# A nanobody interface on an NADP-dependent hydrogen dehydrogenase

An asparagine flanked by two glycines, at the end of a helix, marks this site on the hydrogen dehydrogenase (NADP(+)) of an Erysipelotrichaceae bacterium. The binder was a 120-residue nanobody, and residues are numbered sequentially along each chain. Nothing here was measured: every structure and every effect on binding was predicted.

Target sequence, possibly a single domain: MRDSDKDYRVVVGMATCGIAAGARPVLNRLVEETSKNNYSCVVTQTGCIGLCVYEPIVEVFDKDGNKATYVHVDPEKAAVILRRHIGNGEIVEEYTIDSMKK

Starting nanobody sequence: QVQLVESGGGLVQAGGSLRLSCAASGSISRFNYMGWYRQAPGKQREVVATSTRSGNAYYADSVKGRFTISRDNDKNTVDLQMNNLKPEDTADYYCRAVVYISDYSREEYWGQGTQVTVSS

Computed backbone of the complex, before any changes:
């Protein structure tokens, strides 16, 4: 049985530019924190997201198709994203791609 | 167009229990989150417990093992069972409900609050 009963899908961009920008430690922290705190999400990786200048990128999808795109993520920000967005339902607006346009 | 009504607050001795209840009424019936926050005098409002639509629960470290959140999606209610209460738990407790509208946009609703006082 898949994790389709989870509330969120968390996706890390793992193309060459993402890996060079530090996506592996971000992925590792997301997996570690999800397991430790039993967050309702499945953590996956993908190839190119197409936004190399913003790497490391973490996308959070809910069941309704809503997506939040977090940029320049590091392992500590990854933990904050899980706690606030997945745990508390509080989108971390200061880490979103939209906040970079302000 | 959504009203959240809390109940169950009061005065209790340390070590005691209370059960808070929150009922949502109005035009919205499918909330992504329902949960409880609290604010003690002179402190910032803090999360106590949240429940996702699928029923997964998250707790602040200070209440883990003592508090239990439960949610009834059919009745649009969320309850907080508070056991082994401590004076530090004294606060105004607020119900919160959230529905996502779009990628970075949401509507959130708050109740008026219910006071919990834990005497030592």
């Amino acid at each position: 049985m898949r994790d389709s009963d989870k509330d969120y899908r968390v996706v890390v961009g793992m193309a060459t530019c993402g890996i060079a920008a530090g996506a592996r430690p971000v992925l590792n922290r997301l997996v570690e924190e999800t397991s430790k705190n039993n967050y309702s999400c499945v953590v996956t990786q993908t190839g190119c997201i197409g936004l190399c200048v913003y790497e490391p990128i973490v996308e959070v999808f809910d069941k309704d198709g809503n997506k939040a795109t977090y940029v320049h993520v590091d392992p500590e920000k990854a933990a904050v994203i899980l706690r606030r967005h997945i745990g508390n339902g509080e989108i971390v607006e200061e880490y979103t791609i939209d906040s970079m346009k302000k | 167009q959504v009203q959240l009504v809390e109940s169950g607050g009061g005065l209790v001795q340390a070590g005691g229990s209370l059960r808070l209840s929150c009922a949502a009424s109005g035009s919205i019936s499918r909330f992504n989150y329902m949960g409880w926050y609290r604010q003690a005098p002179g402190k910032q409002r803090e999360v106590v417990a949240t429940s996702t639509r699928s029923g997964n629960a998250y707790y602040a470290d200070s209440v883990k093992g003592r508090f239990t959140i439960s949610r009834d999606n059919d009745k649009n209610t969320v309850d907080l069972q508070m056991n082994n209460l401590k004076p530090e738990d004294t606060a105004d407790y607020y119900c919160r409900a959230v529905v996502y509208i779009s990628d970075y946009s949401r509507e959130e609703y708050w109740g008026q609050g219910t006071q919990v006082t834990v005497s030592s």

In the starting model, the nanobody's CDR1 and framework met the target around Asn88, CDR2 lay by target Asp7 and Ser40, and CDR3 reached the target strand spanning Lys67 to Thr69. All substitutions were made in the nanobody, each time on the current lead, which was initially this design.

## Contacts across the three loops

The predicted verdict on serine in place of Tyr33, with phenylalanine in place of Tyr58, was greatly reduced binding. Tyr33 had rested against target Tyr8, Asn88 and Gly89 and hydrogen-bonded to Tyr8 and the His85 and Ile86 backbone, while Tyr58 had bonded to the target's Ser40 backbone. No reliable complex emerged, perhaps because serine is too short and phenylalanine lacks a hydroxyl. The starting design was kept.

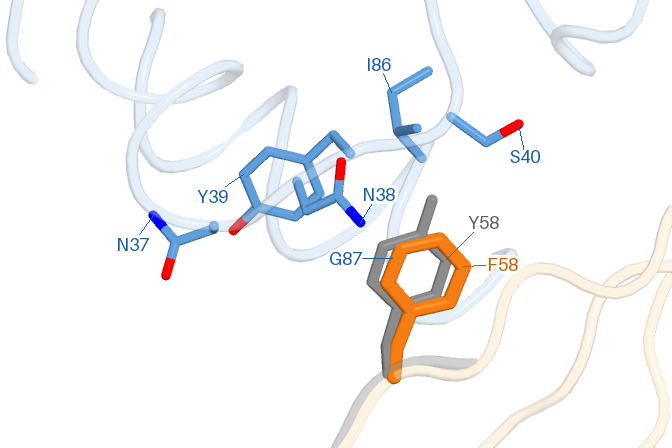
Phenylalanine in place of Tyr58, overlaid on the earlier pose near target Tyr39, Ser40 and Gly87, with the old side chain gray, the new one orange and target residues blue. These views use one predicted model apiece and draw its polar contacts as dashes; the description keeps to bonds found in a majority of the models.

When introduced together, tyrosine in place of Ser54 and leucine in place of Tyr104 impaired predicted binding. Ser54 had hydrogen-bonded to target Asp7, and Tyr104 had lain against target Ala68, Thr96 and Asp98 while bonding to the Thr69 backbone. The variant could not be placed with confidence and was dropped; crowding at 54 or the lost ring at 104 might be responsible.

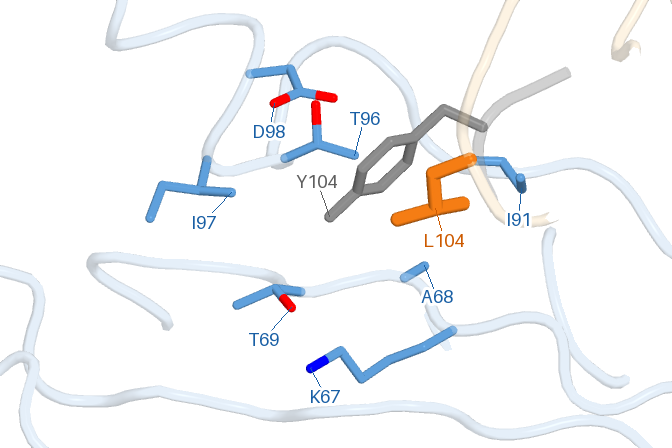
Leucine in place of Tyr104, near target Ala68, Thr69, Thr96 and Asp98.

Histidine in place of Arg53 and asparagine in place of Tyr58 made for a better predicted binder. Asn58 stayed against target Gly87 and traded the tyrosine's Tyr39 and Ser40 contacts for a hydrogen bond to target Asn88. His53 found no stable partner, forfeiting the salt bridge to target Asp64, and binder Asn56 lost its bonds to Asp7 and Ser40. With these losses, the contacts did not readily explain the gain. This variant became the current lead.

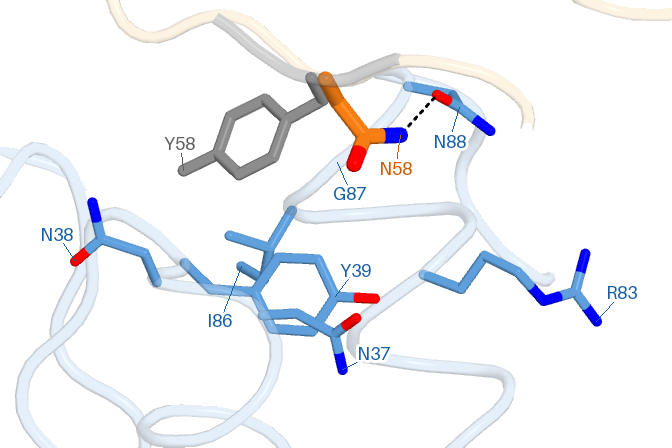
Asparagine in place of Tyr58, near target Tyr39, Gly87 and Asn88.

## CDR3 and its neighbours

Relative to the current lead, valine in place of Asn58 with tryptophan in place of Tyr104 was predicted to bind far worse. Valine could not renew the hydrogen bond to target Asn88, and tryptophan may have been too bulky where tyrosine met target Ala68. The pose was uncertain, and neither was retained.

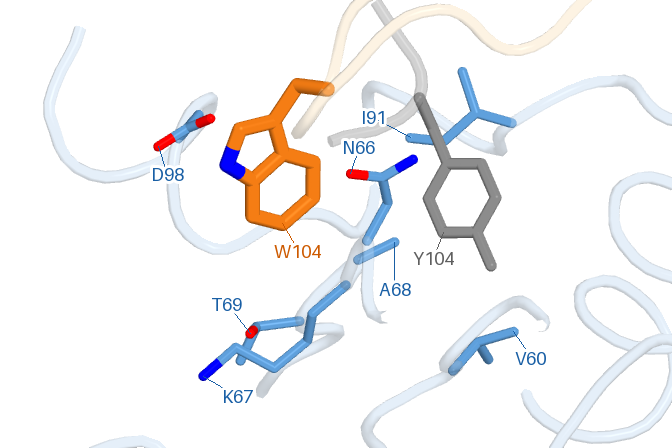
Tryptophan in place of Tyr104, near target Lys67, Ala68 and Thr69.

A variant with glutamate in place of Asp103 and leucine in place of Tyr104 also bound far worse in the model. Asp103 had touched target Lys67 and bonded to its backbone, beside the contact of Tyr104 with Ala68. No dependable pose resulted, and the lead stood. Leu104 had now featured in two weaker variants, though never alone.

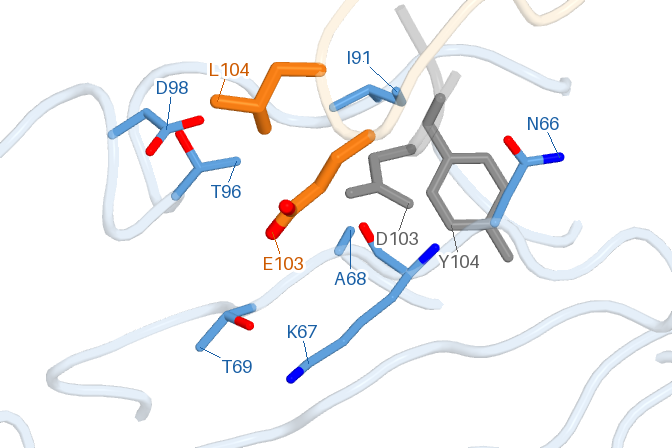
Glutamate in place of Asp103 and leucine in place of Tyr104, overlaid on the earlier pose near target Lys67 and Ala68.

Swapping in lysine in place of both Arg96 and Arg106 left a much weaker predicted binder, which was discarded. Arg96 had hydrogen-bonded to the backbone of target Asn88 and Gly89, whereas Arg106 only grazed Gly89 and Ile91. The binding mode became unclear. Since charge was preserved, arginine's branched hydrogen-bond donor group may have mattered.

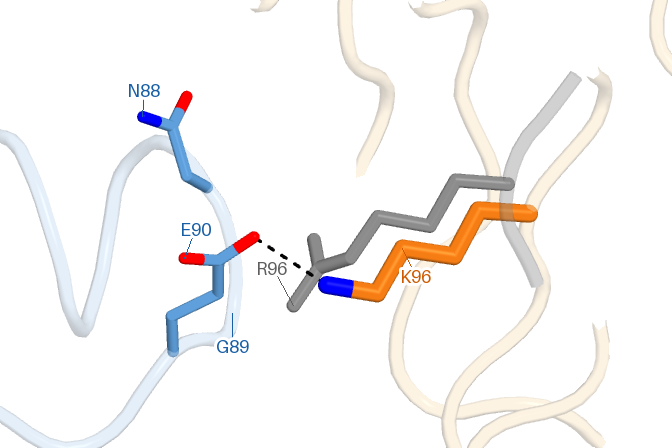
Lysine in place of Arg96, near target Asn88, Gly89 and Glu90.

## Around target Asp7, Tyr8 and Asn88

For lysine in place of Tyr33 and isoleucine in place of Thr52, the computed verdict was sharply reduced binding. These removed the ring beside target Tyr8 and the hydroxyl bonded to target Asp7, where a hydrocarbon would suit the carboxylate poorly. No convincing complex formed, and the lead was unchanged.

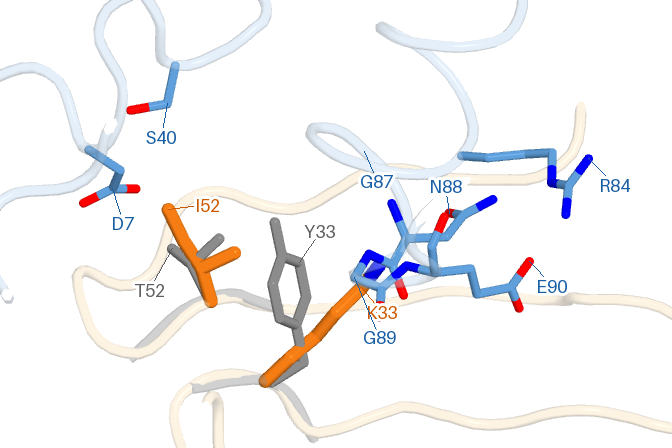
Lysine in place of Tyr33 and isoleucine in place of Thr52, overlaid on the earlier pose near target Asp7 and Asn88.

Isoleucine in place of Thr50, introduced with tyrosine in place of Ser105, severely impaired predicted binding. Thr50 had bonded to target Asn88 and the Gly87 backbone, while Ser105 had no lasting contact. The missing hydroxyl at 50 was therefore the likelier cause, although the rejected variant gave no trustworthy pose to check.

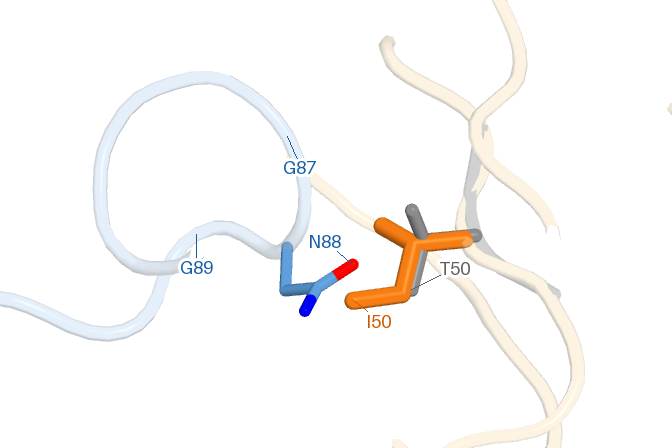
Isoleucine in place of Thr50, overlaid on the earlier pose near target Gly87 and Asn88.

Phenylalanine in place of both Tyr100 and Asp103 made for a far worse binder in the prediction and was set aside. Tyr100 had only brushed target residues including Tyr8 and Asn66, but Asp103 had bonded to the Lys67 backbone. Placement became unreliable, plausibly because phenylalanine offers no polar group at either position.

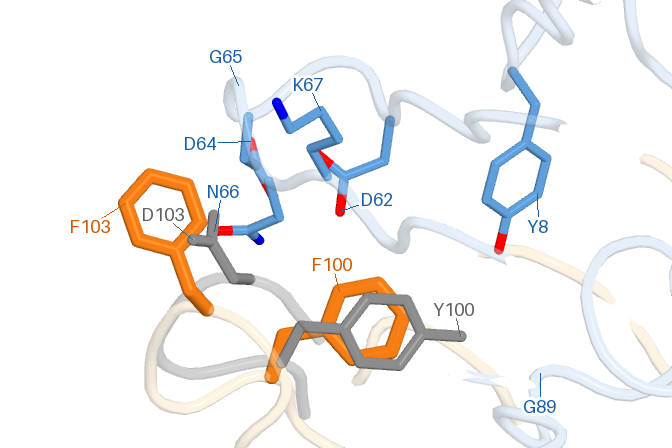
Phenylalanine in place of Tyr100 and Asp103, near target Tyr8, Asn66 and Lys67.

Relative to the current lead, histidine in place of Thr52 with aspartate in place of Asn58 was expected to bind much worse. Histidine may have fitted poorly where threonine bonded to target Asp7, and aspartate lacks the amide donor that may have served target Asn88. The pose was unresolved, and the lead stayed.

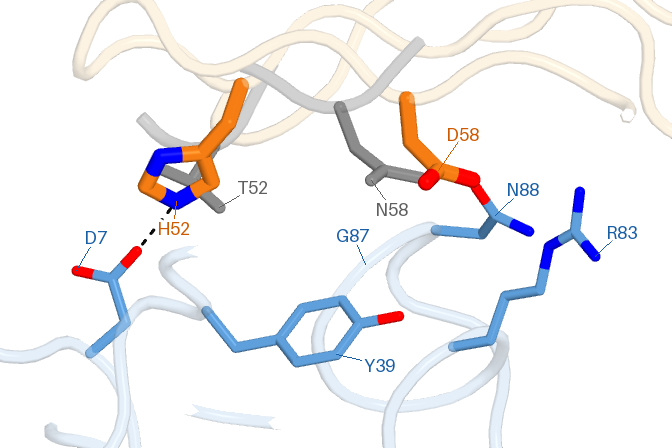
Histidine in place of Thr52 and aspartate in place of Asn58, near target Asp7, Gly87 and Asn88.

## CDR1 and the flanking loops

Next to the current lead, the variant with histidine in place of Tyr33 and glutamate in place of Asp103 was predicted to bind better. His33 preserved the contacts with target Tyr8, Asn88 and Gly89, and its backbone partners shifted from His85 and Ile86 to Ile86, Gly87 and Gly89, suggesting that a compact polar ring suited this turn. The longer Glu103 still touched target Lys67 but now bonded to Thr69. Binder Asn32 and the backbones of Ser54 and Tyr100 gained bonds to target Asp62, Asp7 and Asn66, respectively. Both substitutions were carried forward, with the credit undivided; evidently Glu103 could be accommodated despite its earlier result alongside Leu104.

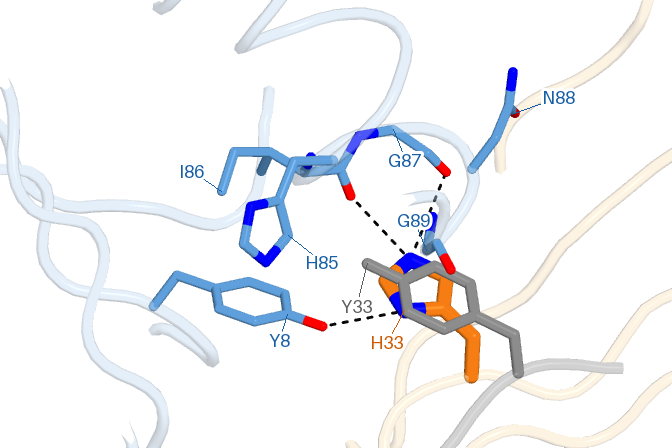
Histidine in place of Tyr33, near target Tyr8, Ile86, Gly87, Asn88 and Gly89.

Swapping in glutamine in place of both Asn58 and Val98 yielded a stronger predicted binder. Gln58 gave up the bond to target Asn88 but reached Tyr39 as well as Gly87, while Gln98 added a glancing contact with target Tyr8 to that with Gly89. Binder Ile101 settled against target His85 and Glu90, and the His53 backbone bonded to Asp7, although Tyr100 lost contacts with Tyr8, Asn66 and Gly89. The benefit may have come from this wider adjustment. The variant became the current lead.

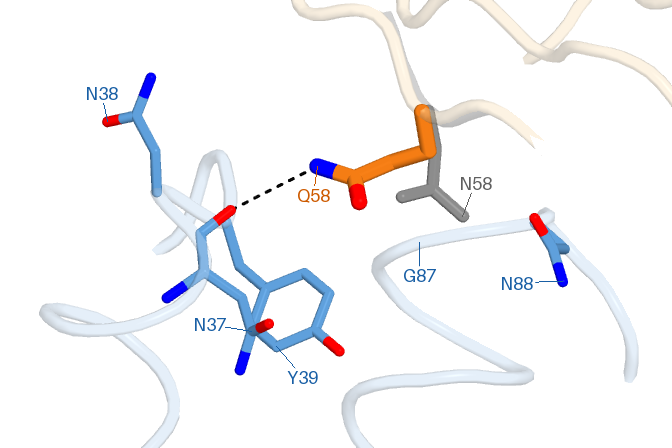
Glutamine in place of Asn58, near target Tyr39, Gly87 and Asn88.

The modelled verdict on lysine in place of His33 and threonine in place of Arg106 was greatly reduced binding. The His33 network and the salt bridge from Arg106 to target Glu93 disappeared as the nanobody adopted a different pose, with Lys33 against target Met1 and Thr106 bonded along Val43 to Gln45. The original pose presumably depended on one or both replaced residues, which were kept.

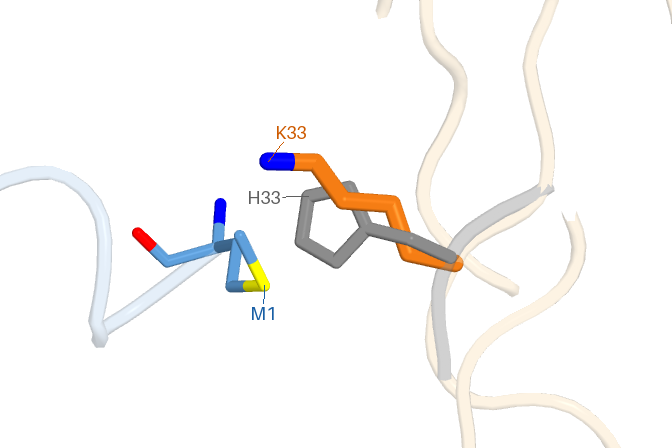
Lysine in place of His33 near target Met1, with the old binder overlaid on the new pose.

When reintroduced, tyrosine in place of His33 and of Gln58 badly impaired predicted binding. Both had worked in the starting design, but no credible pose now emerged. The adjusted interface may no longer have had room for larger rings around target Gly87, and the lead was retained.

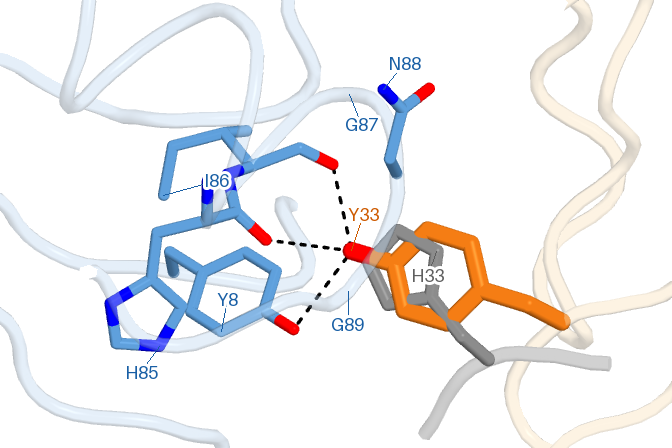
Tyrosine in place of His33, near target Tyr8, Gly87 and Asn88.

Serine in place of Thr52 and glycine in place of Gln98 made for a worse predicted binder and were not adopted. Ser52 maintained the contacts with target Asp7, while Gly98 lost its light touch on Tyr8 and Gly89. Binder Asn32 and Tyr100 gained contacts with target Tyr8 and Ile91, but bonds from His33 to Gly89, His53 to Asp7 and Arg96 to Asn88 vanished. Glycine may have loosened CDR3, though its effect was not isolated.

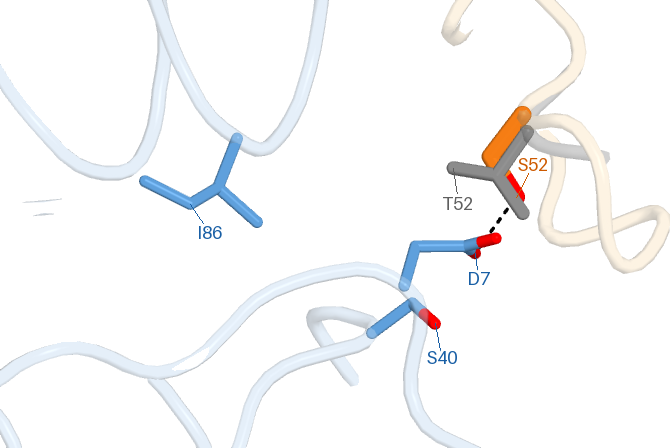
Serine in place of Thr52, near target Asp7 and Ser40.

Relative to the current lead, tyrosine in place of His33 with methionine in place of Tyr100 was predicted to bind far worse. The pair removed the histidine at the target's Gly87 turn and the ring against target Asn66, leaving no well-defined pose. This second loss with restored Tyr33 suggested that the interface now favored histidine, and the lead stood.

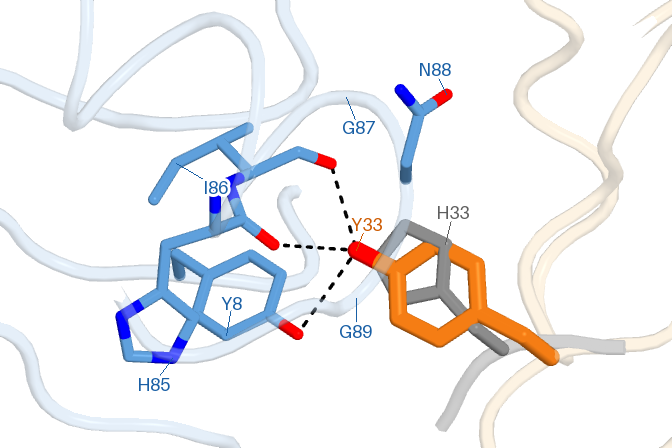
Tyrosine in place of His33, near target Tyr8, Ile86 and Gly89.

## What the target wants

The best design was the variant that introduced both glutamines. It carried His33, His53, Gln58, Gln98 and Glu103, had a confidently modelled interface, and was predicted to bind far better than the starting nanobody.

Final sequence: QVQLVESGGGLVQAGGSLRLSCAASGSISRFNHMGWYRQAPGKQREVVATSTHSGNAQYADSVKGRFTISRDNDKNTVDLQMNNLKPEDTADYYCRAQVYISEYSREEYWGQGTQVTVSS

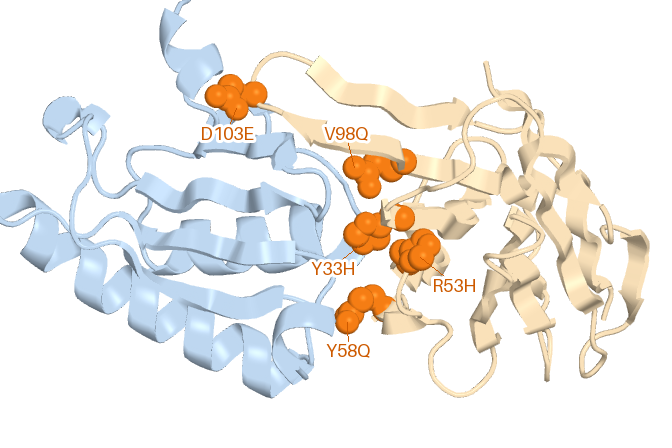
The final complex, with the target pale blue, the binder pale orange and side chains that differ from the start as orange spheres.

The predictions favored polar side chains around the target's Gly87 to Gly89 turn: a compact ring at binder position 33, a small hydroxyl at 50, an amide at 58 and arginine at 96. Binder Val47 covered target Asn88, while Tyr37 and Ile101 met Glu90. Target Asp7 was best served by small hydroxyl residues at 52 and 54. In CDR3, the favored arrangement placed glutamate at 103 against target Thr69, tyrosines at 100 and 104 by Asn66 and Asp98, and arginine at 106 opposite Glu93.

Because substitutions came in pairs, the warnings remain inferences. The predictions disfavored hydrophobic replacements at 50, 52 and 103, serine or lysine at 33, leucine or tryptophan at 104, glycine at 98, and a return to tyrosine at 33 once the surrounding interface had changed.